User: The target is the lactose/cellobiose-specific IIA subunit of the PTS system, from Bacillota.

Target sequence: MEELQRTAFEIIASVGEAKTYYMNAVKLAKEGNITEARETIGQGNEVFAKAHEHHFSCIQREAEGEQLPFSILFIHAEDQLLSTEIMRDMAVQLSDVYEELNRLKEE

Starting binder: VTDEEREEFRRILDVAIRDLRRQLDHFLELVAGDPRVYRVAKYQAERSADAFERAARERFRAMFGDDDDDFDDRDDRLAA

Structure prediction before any mutation:
Amino acid sequence: MEELQRTAFEIIASVGEAKTYYMNAVKLAKEGNITEARETIGQGNEVFAKAHEHHFSCIQREAEGEQLPFSILFIHAEDQLLSTEIMRDMAVQLSDVYEELNRLKEE
Amino acid sequence: VTDEEREEFRRILDVAIRDLRRQLDHFLELVAGDPRVYRVAKYQAERSADAFERAARERFRAMFGDDDDDFDDRDDRLAA
């Protein structure tokens, strides 16, 4: 139980940081700073990967037969993983649109 | 799983859905001055939020078995 709750806190903290990077990336792309936007998405991806590592270790233990207890906090962390994937994909898509718009403006 | 725990999970699910939609709205507000970007953002936000909600509610139902008000578990309530 304590380890599962600690894992959930690590996931929540990592995805919260990742979400901030993704929002900032779109702000940079809107300003025309596409290279910085891409770098910022990469920073978000690095932090997000830590959350996935924590989550994957729990999945492996269940696959090996360990019965993980119910945890409201852990279910919330899993929901945050999914919502963060959505925000990452949005940041990538919007950065791509701004890059194309910047290219068209140069015509 | 107690009734109290089940209701707390439902509340957490509702919060997660609401929070995602709010976060996507922040993207929409950020890009509202750029109509072509806004159109892409709005389309993707709506699709993504709807898919997230469907998946989350499906997961809740699979874990707890009754999202609708227990009609099947309380058949004799129809007789009253």

Expert: Every structure and binding outcome discussed here is a computational prediction, not a measurement.

User: What does A16->D do in the binder's first helix?

Expert: It is predicted to be helpful, and becomes the baseline. The alanine simply rests against target D79. The aspartate keeps that contact and adds hydrogen bonds to target H76 and Q80, while binder F9 loses touch with target S71. The new bonds probably outweigh the cost of bringing a negative charge close to D79.

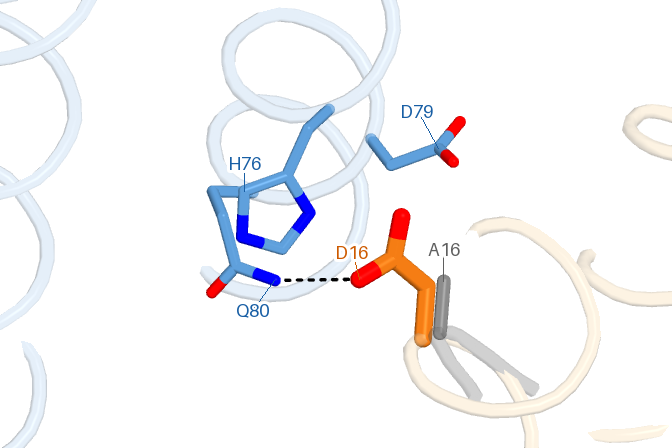
A16->D beside target H76, D79 and Q80, with the old side chain in gray, the new one in orange and target residues in blue. Dashes in these pictures mark polar contacts in a single prediction; the description keeps to bonds found in a majority of the models.

User: What about F9->M, earlier in that helix?

Expert: It ranks about level with the baseline and is not kept. Phenylalanine lies against target I75, and methionine reaches both I75 and I72. This hydrophobic patch seems to accept a flexible chain as readily as a ring.

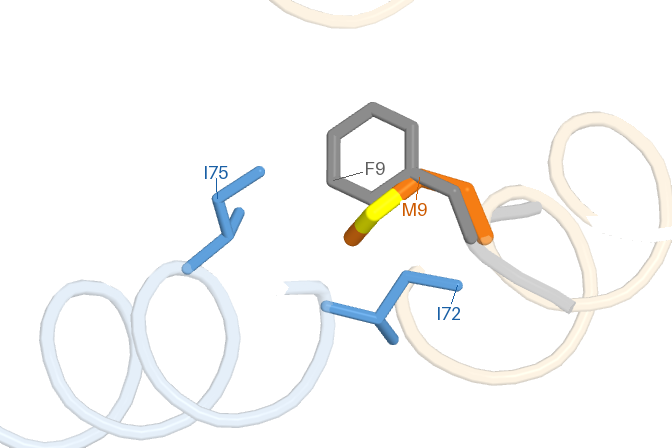
F9->M with target I72 and I75.

User: And F9->M/I12->L/D16->A/R59->Q?

Expert: This variant is predicted to bind far more weakly, and is discarded. Binder M9 and L12 only graze target I75, whereas I12 sat against target I72 and H76. A16 gives up the hydrogen bonds to target H76 and Q80, and Q59, in the second helix, loses the salt bridge to target D79. Undoing the helpful aspartate plausibly contributes, but the loss cannot be assigned to one change.

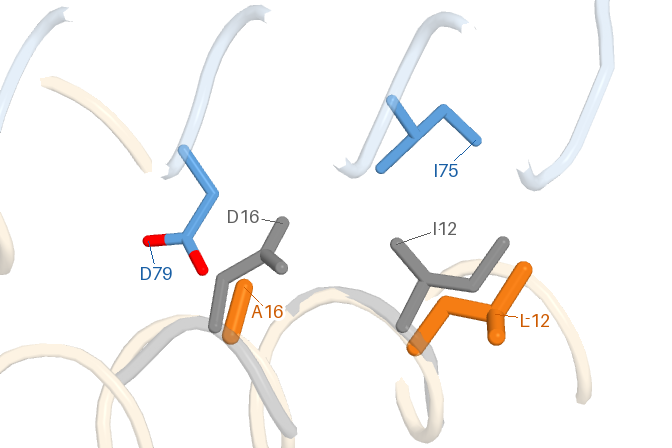
D16->A and I12->L near target I75 and D79, with the old binder laid onto the new pose.

User: How does R36->L fare, in the second helix?

Expert: It is predicted to be harmless, with no gain, so R36 stays. Arginine only brushes target L101 and L104, and leucine only brushes L101. The position is probably too peripheral for a hydrophobic side chain to bury much surface.

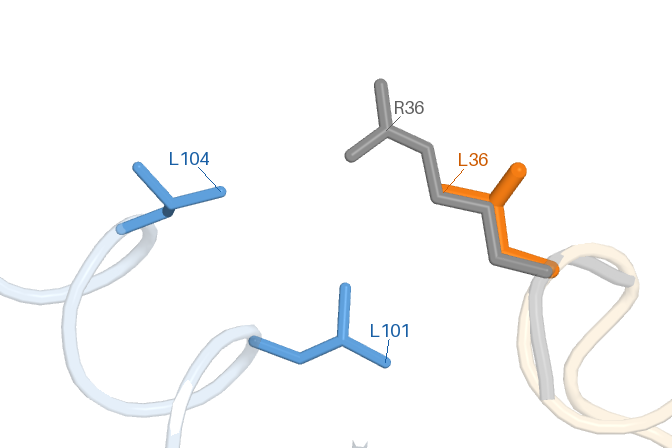
R36->L with target L101 and L104.

User: What happens with R59->H?

Expert: The ranking hardly moves, and the baseline stands. Histidine gives up the salt bridge to target D79 and makes only glancing contact with target I75 and E78. Binder H26 also parts from target M23. The salt bridge therefore appears dispensable.

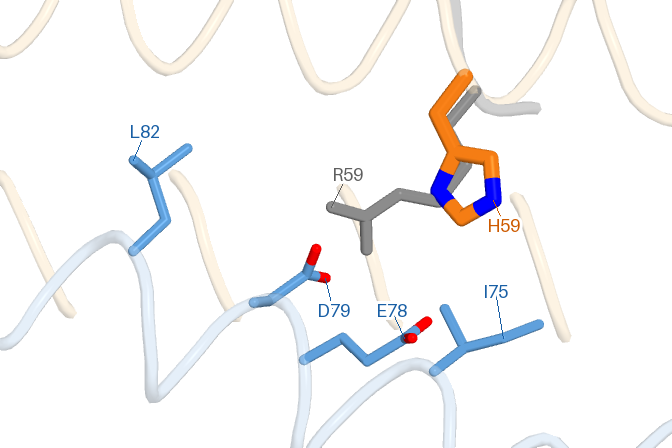
R59->H among target I75, E78, D79 and L82.

User: What about I12->V/F27->I/R59->K/M63->E?

Expert: The set is computed to be neutral and is not adopted. Binder V12 still meets target I72 and H76, and K59 preserves the salt bridge to target D79. In the first helix, I27 keeps target M23, M87 and M90 but no longer reaches Y22 or V26. In the second, E63 scarcely meets target F70, which methionine lay against. Binder D34 gains a salt bridge to target K30, which may offset the lost packing.

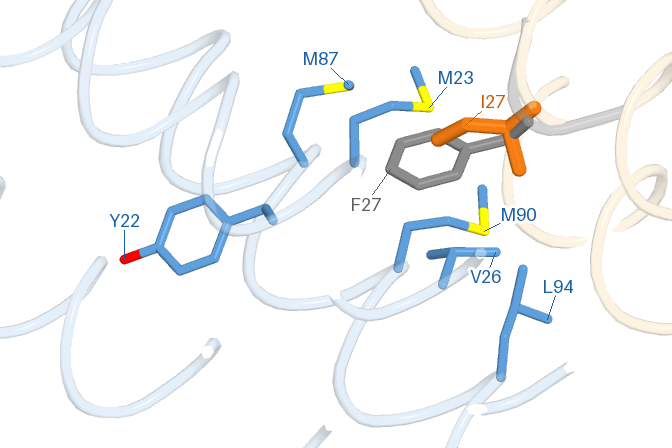
F27->I among target Y22, M23, V26, M87, M90 and L94.

User: And I12->V/L20->P/V37->F/R59->Q?

Expert: It is expected to be a much weaker binder, and is dropped. The prediction cannot place it reliably on the target, so its contacts are unknown. In the baseline, binder L20 sits against target S83 and I86, and V37 against target V97 and Y98. Proline could disrupt the first helix, and phenylalanine could crowd the snug site at 37, but neither is tested alone.

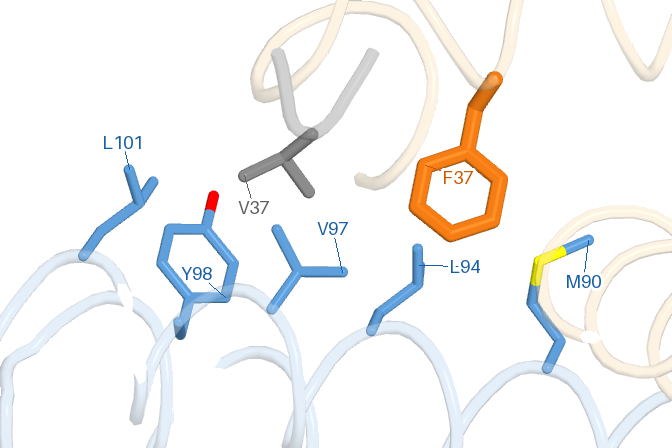
V37->F near target M90, L94, V97, Y98 and L101, with the variant laid onto the earlier design's pose.

User: How does L24->Y/L30->I/V37->I/F52->Y compare?

Expert: It ranks far lower, so the baseline is unchanged. In the first helix, Y24 lies more fully against target I86 and M90, and I30 adds target M23 and K27. In the second, I37 keeps valine's partners, and Y52 hydrogen bonds to the backbone of target D79 while staying against L82, S83 and I86. However, binder Q23 loses its hydrogen bond to target K19, and V40 loses target Q93 and V97. The bulkier residues may shift the helices, though the contacts do not clearly explain so large a drop.

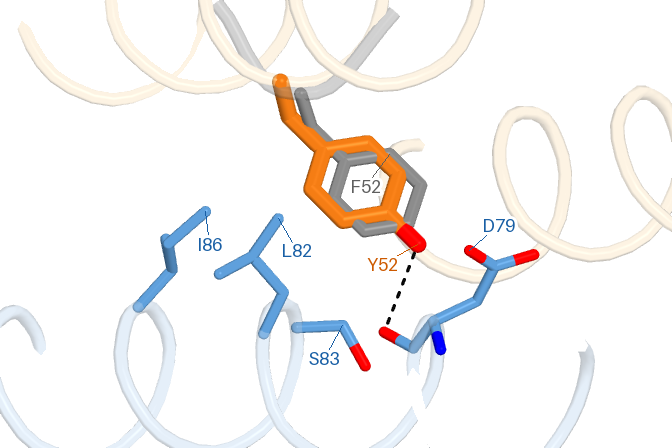
F52->Y with target D79, L82, S83 and I86.

User: What does V1->G/F9->L/D19->Q/H26->E do?

Expert: This variant is predicted to bind more tightly, and the whole set joins D16 in the new baseline. Position 1, at the binder's tip, makes no lasting contact either way. Along the first helix, L9 keeps target I75 and E26 keeps target M23. Q19 forms a hydrogen bond to target Q80 that aspartate did not, while binder D16 loses its own bond to Q80. Removing a negative charge near target D79 may help too, but no single change can be credited.

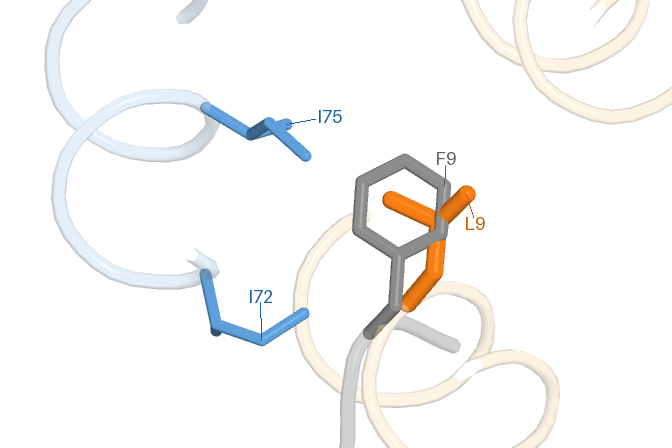
F9->L with target I72 and I75.

User: What about F27->I by itself?

Expert: It is predicted to be harmless but no better, so F27 remains. Isoleucine holds target M23, M87 and M90 and lets go of Y22, V26 and L94. Binder D34 gains a salt bridge to target K30, while binder L30 swaps its backbone hydrogen bond with that lysine for simple contact. Covering the methionines may be this position's main job.

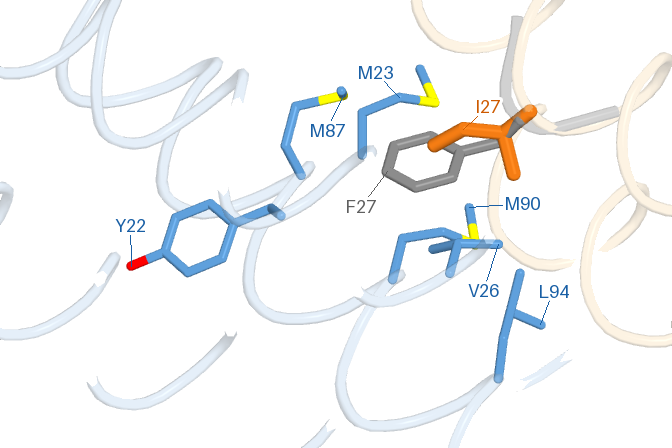
F27->I with target Y22, M23, V26, M87, M90 and L94.

User: And A41->Y, in the second helix?

Expert: It is computed to be unfavorable and is rejected. Alanine touches target L94. Tyrosine spreads over M90, Q93, L94 and V97 and hydrogen bonds to the Q93 backbone. Despite this and some gains elsewhere, binder V37 loses target Y98, and V40 loses target Q93 and V97. The ring probably wedges its neighbors away from a surface that alanine lets them approach.

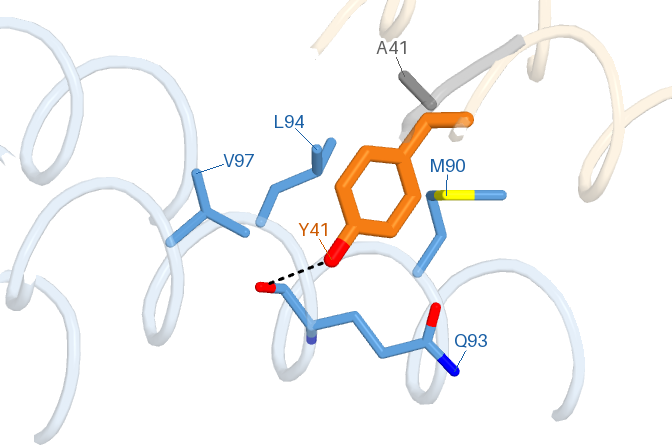
A41->Y against target M90, Q93, L94 and V97.

User: What comes of F60->Y?

Expert: It ranks about the same and is left out. Neither ring at this second-helix position stays in contact with the target, so the added hydroxyl has no partner there. Binder F64 loses target F70, at no apparent cost.

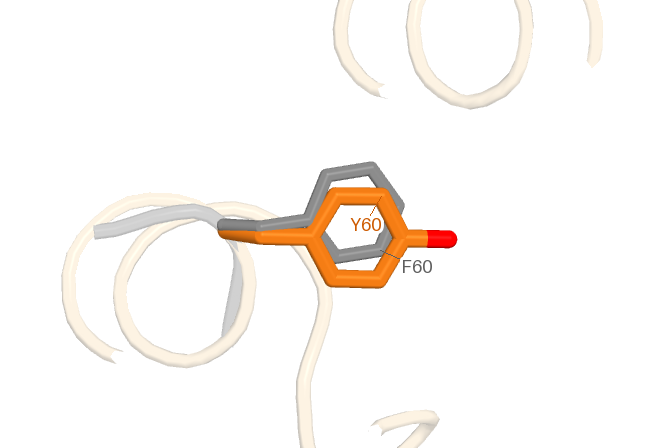
F60->Y, with no target residue close enough to be drawn.

User: How about D16->Y/L24->F/E26->D/F27->Y?

Expert: The combination is predicted to be very harmful, and is discarded. Binder Y16 leans on target I72, L73 and H76 but loses the hydrogen bond to H76. F24 presses against target S83, I86 and M87, D26 scarcely reaches target M23, and Y27 hydrogen bonds to the backbone of target M87 and A91. Meanwhile binder E5, E8 and L9 lose target F70, I72 and I75 respectively, with L9 moving to I72. The added bulk may push the first helix out of position.

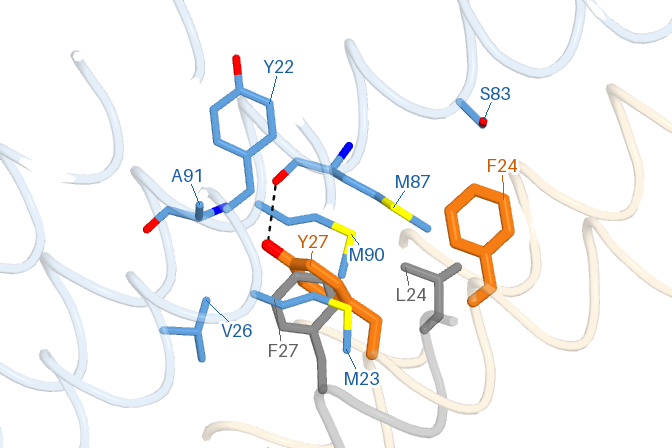
F27->Y and L24->F among target Y22, M23, V26, S83, M87, M90 and A91.

User: What does Q44->L do, in the second helix?

Expert: It is computed to be neutral, so Q44 stays. Leucine meets target M90 and Q93 just as glutamine does. Binder L24 gains target M90, while F27 loses target Y22 and V40 loses target Q93. Extra hydrophobicity seems to earn nothing at this partly polar site.

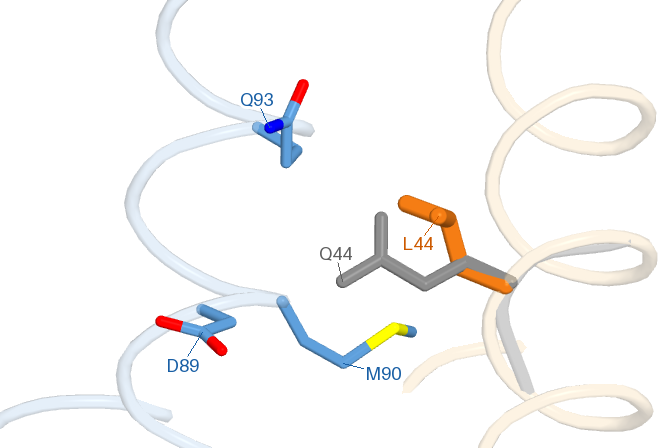
Q44->L near target D89, M90 and Q93.

User: And E26->L/V40->F/Q44->E/F64->S?

Expert: This variant ranks level with the baseline and is not carried forward. Binder L26 still touches target M23. F40 adds target L94 to valine's partners Q93 and V97, while binder A41 loses L94. E44 keeps only target M90, and both S64 and M63 are out of contact with target F70. A ring can evidently fit at 40 in this combination, and the contacts from 63 and 64 look optional.

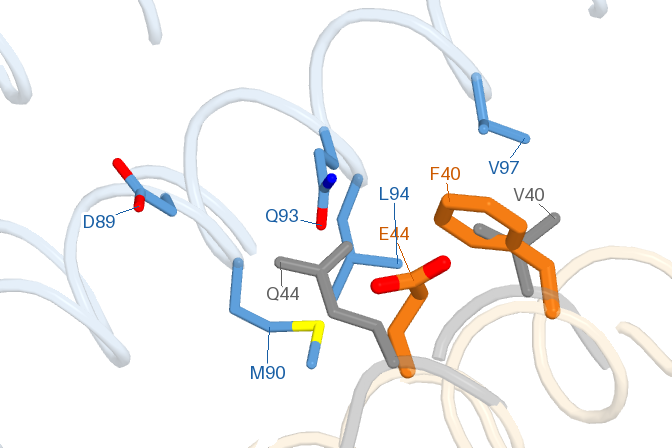
V40->F and Q44->E near target D89, M90, Q93, L94 and V97.

User: What about E8->Q/L9->F/F27->Y/R59->K?

Expert: It is expected to bind about as well as the baseline, which stays. Binder Q8 keeps target I72, F9 covers target F70 and I75, and K59 retains the salt bridge to target D79. Y27 keeps most of phenylalanine's partners and hydrogen bonds to the backbone of target M87. Binder M63 and F64 lose their hold on the target. Since tyrosine is tolerated here, it is unlikely to be the sole cause of the earlier drop that included it.

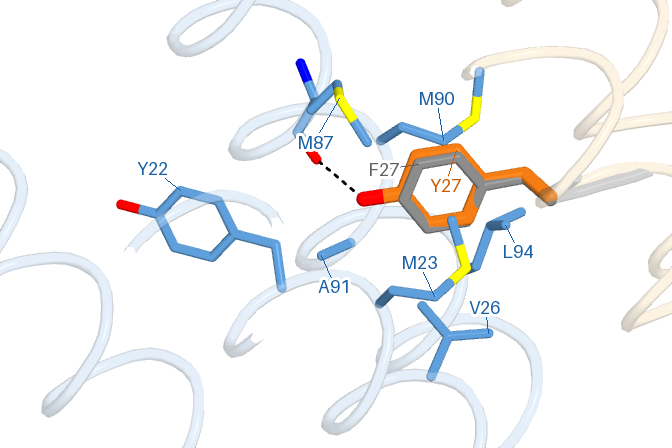
F27->Y among target Y22, M23, V26, M87, M90, A91 and L94.

User: How does E5->D/D16->S/R36->K/S48->D fare?

Expert: The set is predicted to be harmless, without improving on the baseline, and is not kept. Binder D5 still touches target F70, K36 grazes target L101, and D48 stays against target I86. S16 preserves the hydrogen bond to target H76 without putting a negative charge beside D79. This suggests that position 16 benefits from a small hydrogen-bonding side chain, charged or not.

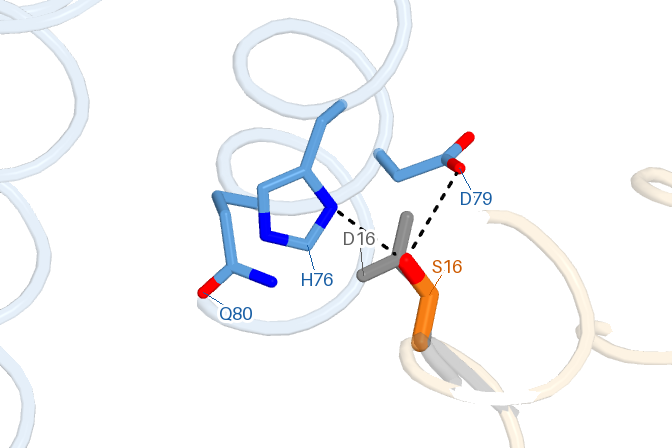
D16->S with target H76, D79 and Q80.

User: What about D67->L, in the loop after the second helix?

Expert: It makes no real difference to the ranking, so D67 stays. Neither side chain has a stable contact with the target, which probably leaves the leucine nothing to gain.

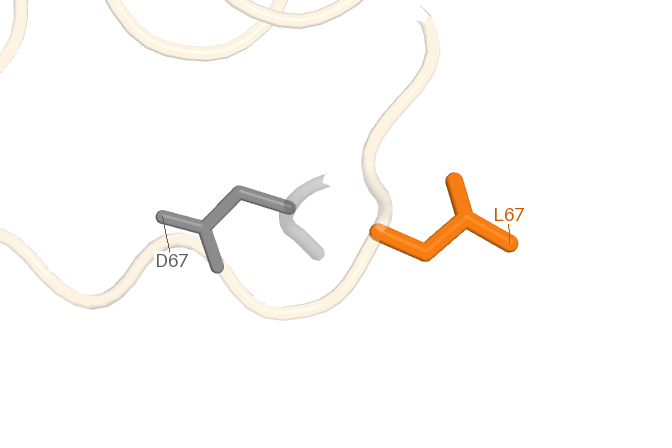
D67->L, with no target residue near enough to be shown.

User: And L9->E/Q23->P/F52->M/F64->M?

Expert: This variant is predicted to bind much more weakly, and is rejected. Binder E9 abandons target I75, and P23 keeps target M87 but loses the hydrogen bond to target K19. M52 holds target L82, S83 and I86 but not D79, and M64 leaves target F70. Binder E5, E8 and I12 also lose target F70, I72 and H76 respectively. A charge facing a hydrophobic patch and a proline within the first helix are both plausible causes, and cannot be separated here.

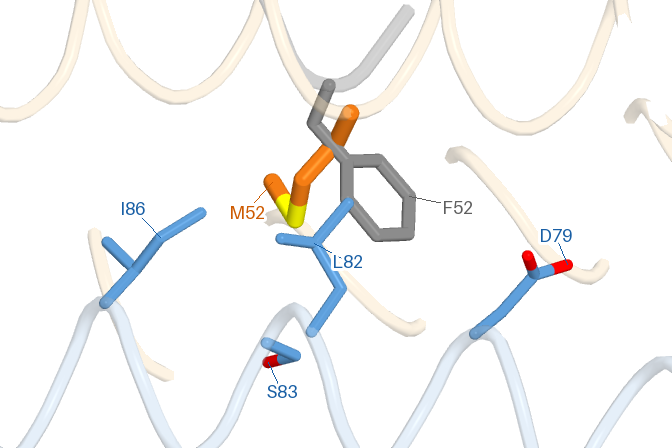
F52->M with target D79, L82, S83 and I86.

User: Which design is best overall, and what does this target want from a binder?

Expert: The best design carries V1->G/F9->L/A16->D/D19->Q/H26->E. It ranks higher than the start, and its interface is predicted with confidence.

Final binder: GTDEEREELRRILDVDIRQLRRQLDEFLELVAGDPRVYRVAKYQAERSADAFERAARERFRAMFGDDDDDFDDRDDRLAA

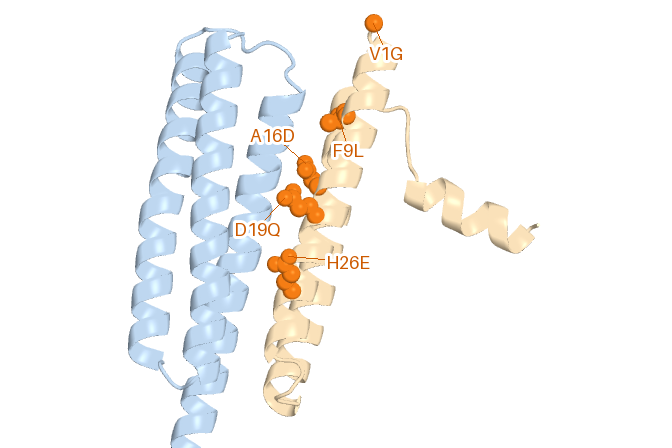
The whole final complex, with the target in pale blue, the binder in pale orange and the side chains that differ from the start as orange spheres.

The predictions favor two intact helices covering a largely hydrophobic surface, with hydrogen bonds to its polar patch. At binder position 16 they favor a small polar residue that bonds to target H76: aspartate is the only change shown to help alone, and serine is tolerated in combination. Q19 reaches target Q80, though its benefit is not isolated.

Hydrophobic side chains carry most of the rest. Leucine, phenylalanine or methionine suits binder position 9 against target I75, and isoleucine or valine suits 12 against target I72 and H76. Phenylalanine, isoleucine or tyrosine fits 27 over target M23, M87 and M90. Binder L20 and F52 cover target S83 and I86, and V37 meets target V97 and Y98; these are replaced only in much lower-ranking combinations, so keeping them is the cautious choice. Position 41 appears to need a small residue against target L94. The changes tried at 36, 44, 60 and 67 bring no predicted gain, and the salt bridge from 59 looks optional.

The predictions argue against tyrosine at 41 and, less directly because these come in groups, against proline in the first helix, a charge at 9, and aromatic rings at 16 or 24. A larger side chain that gains contacts can still lower predicted binding, probably by displacing its neighbors.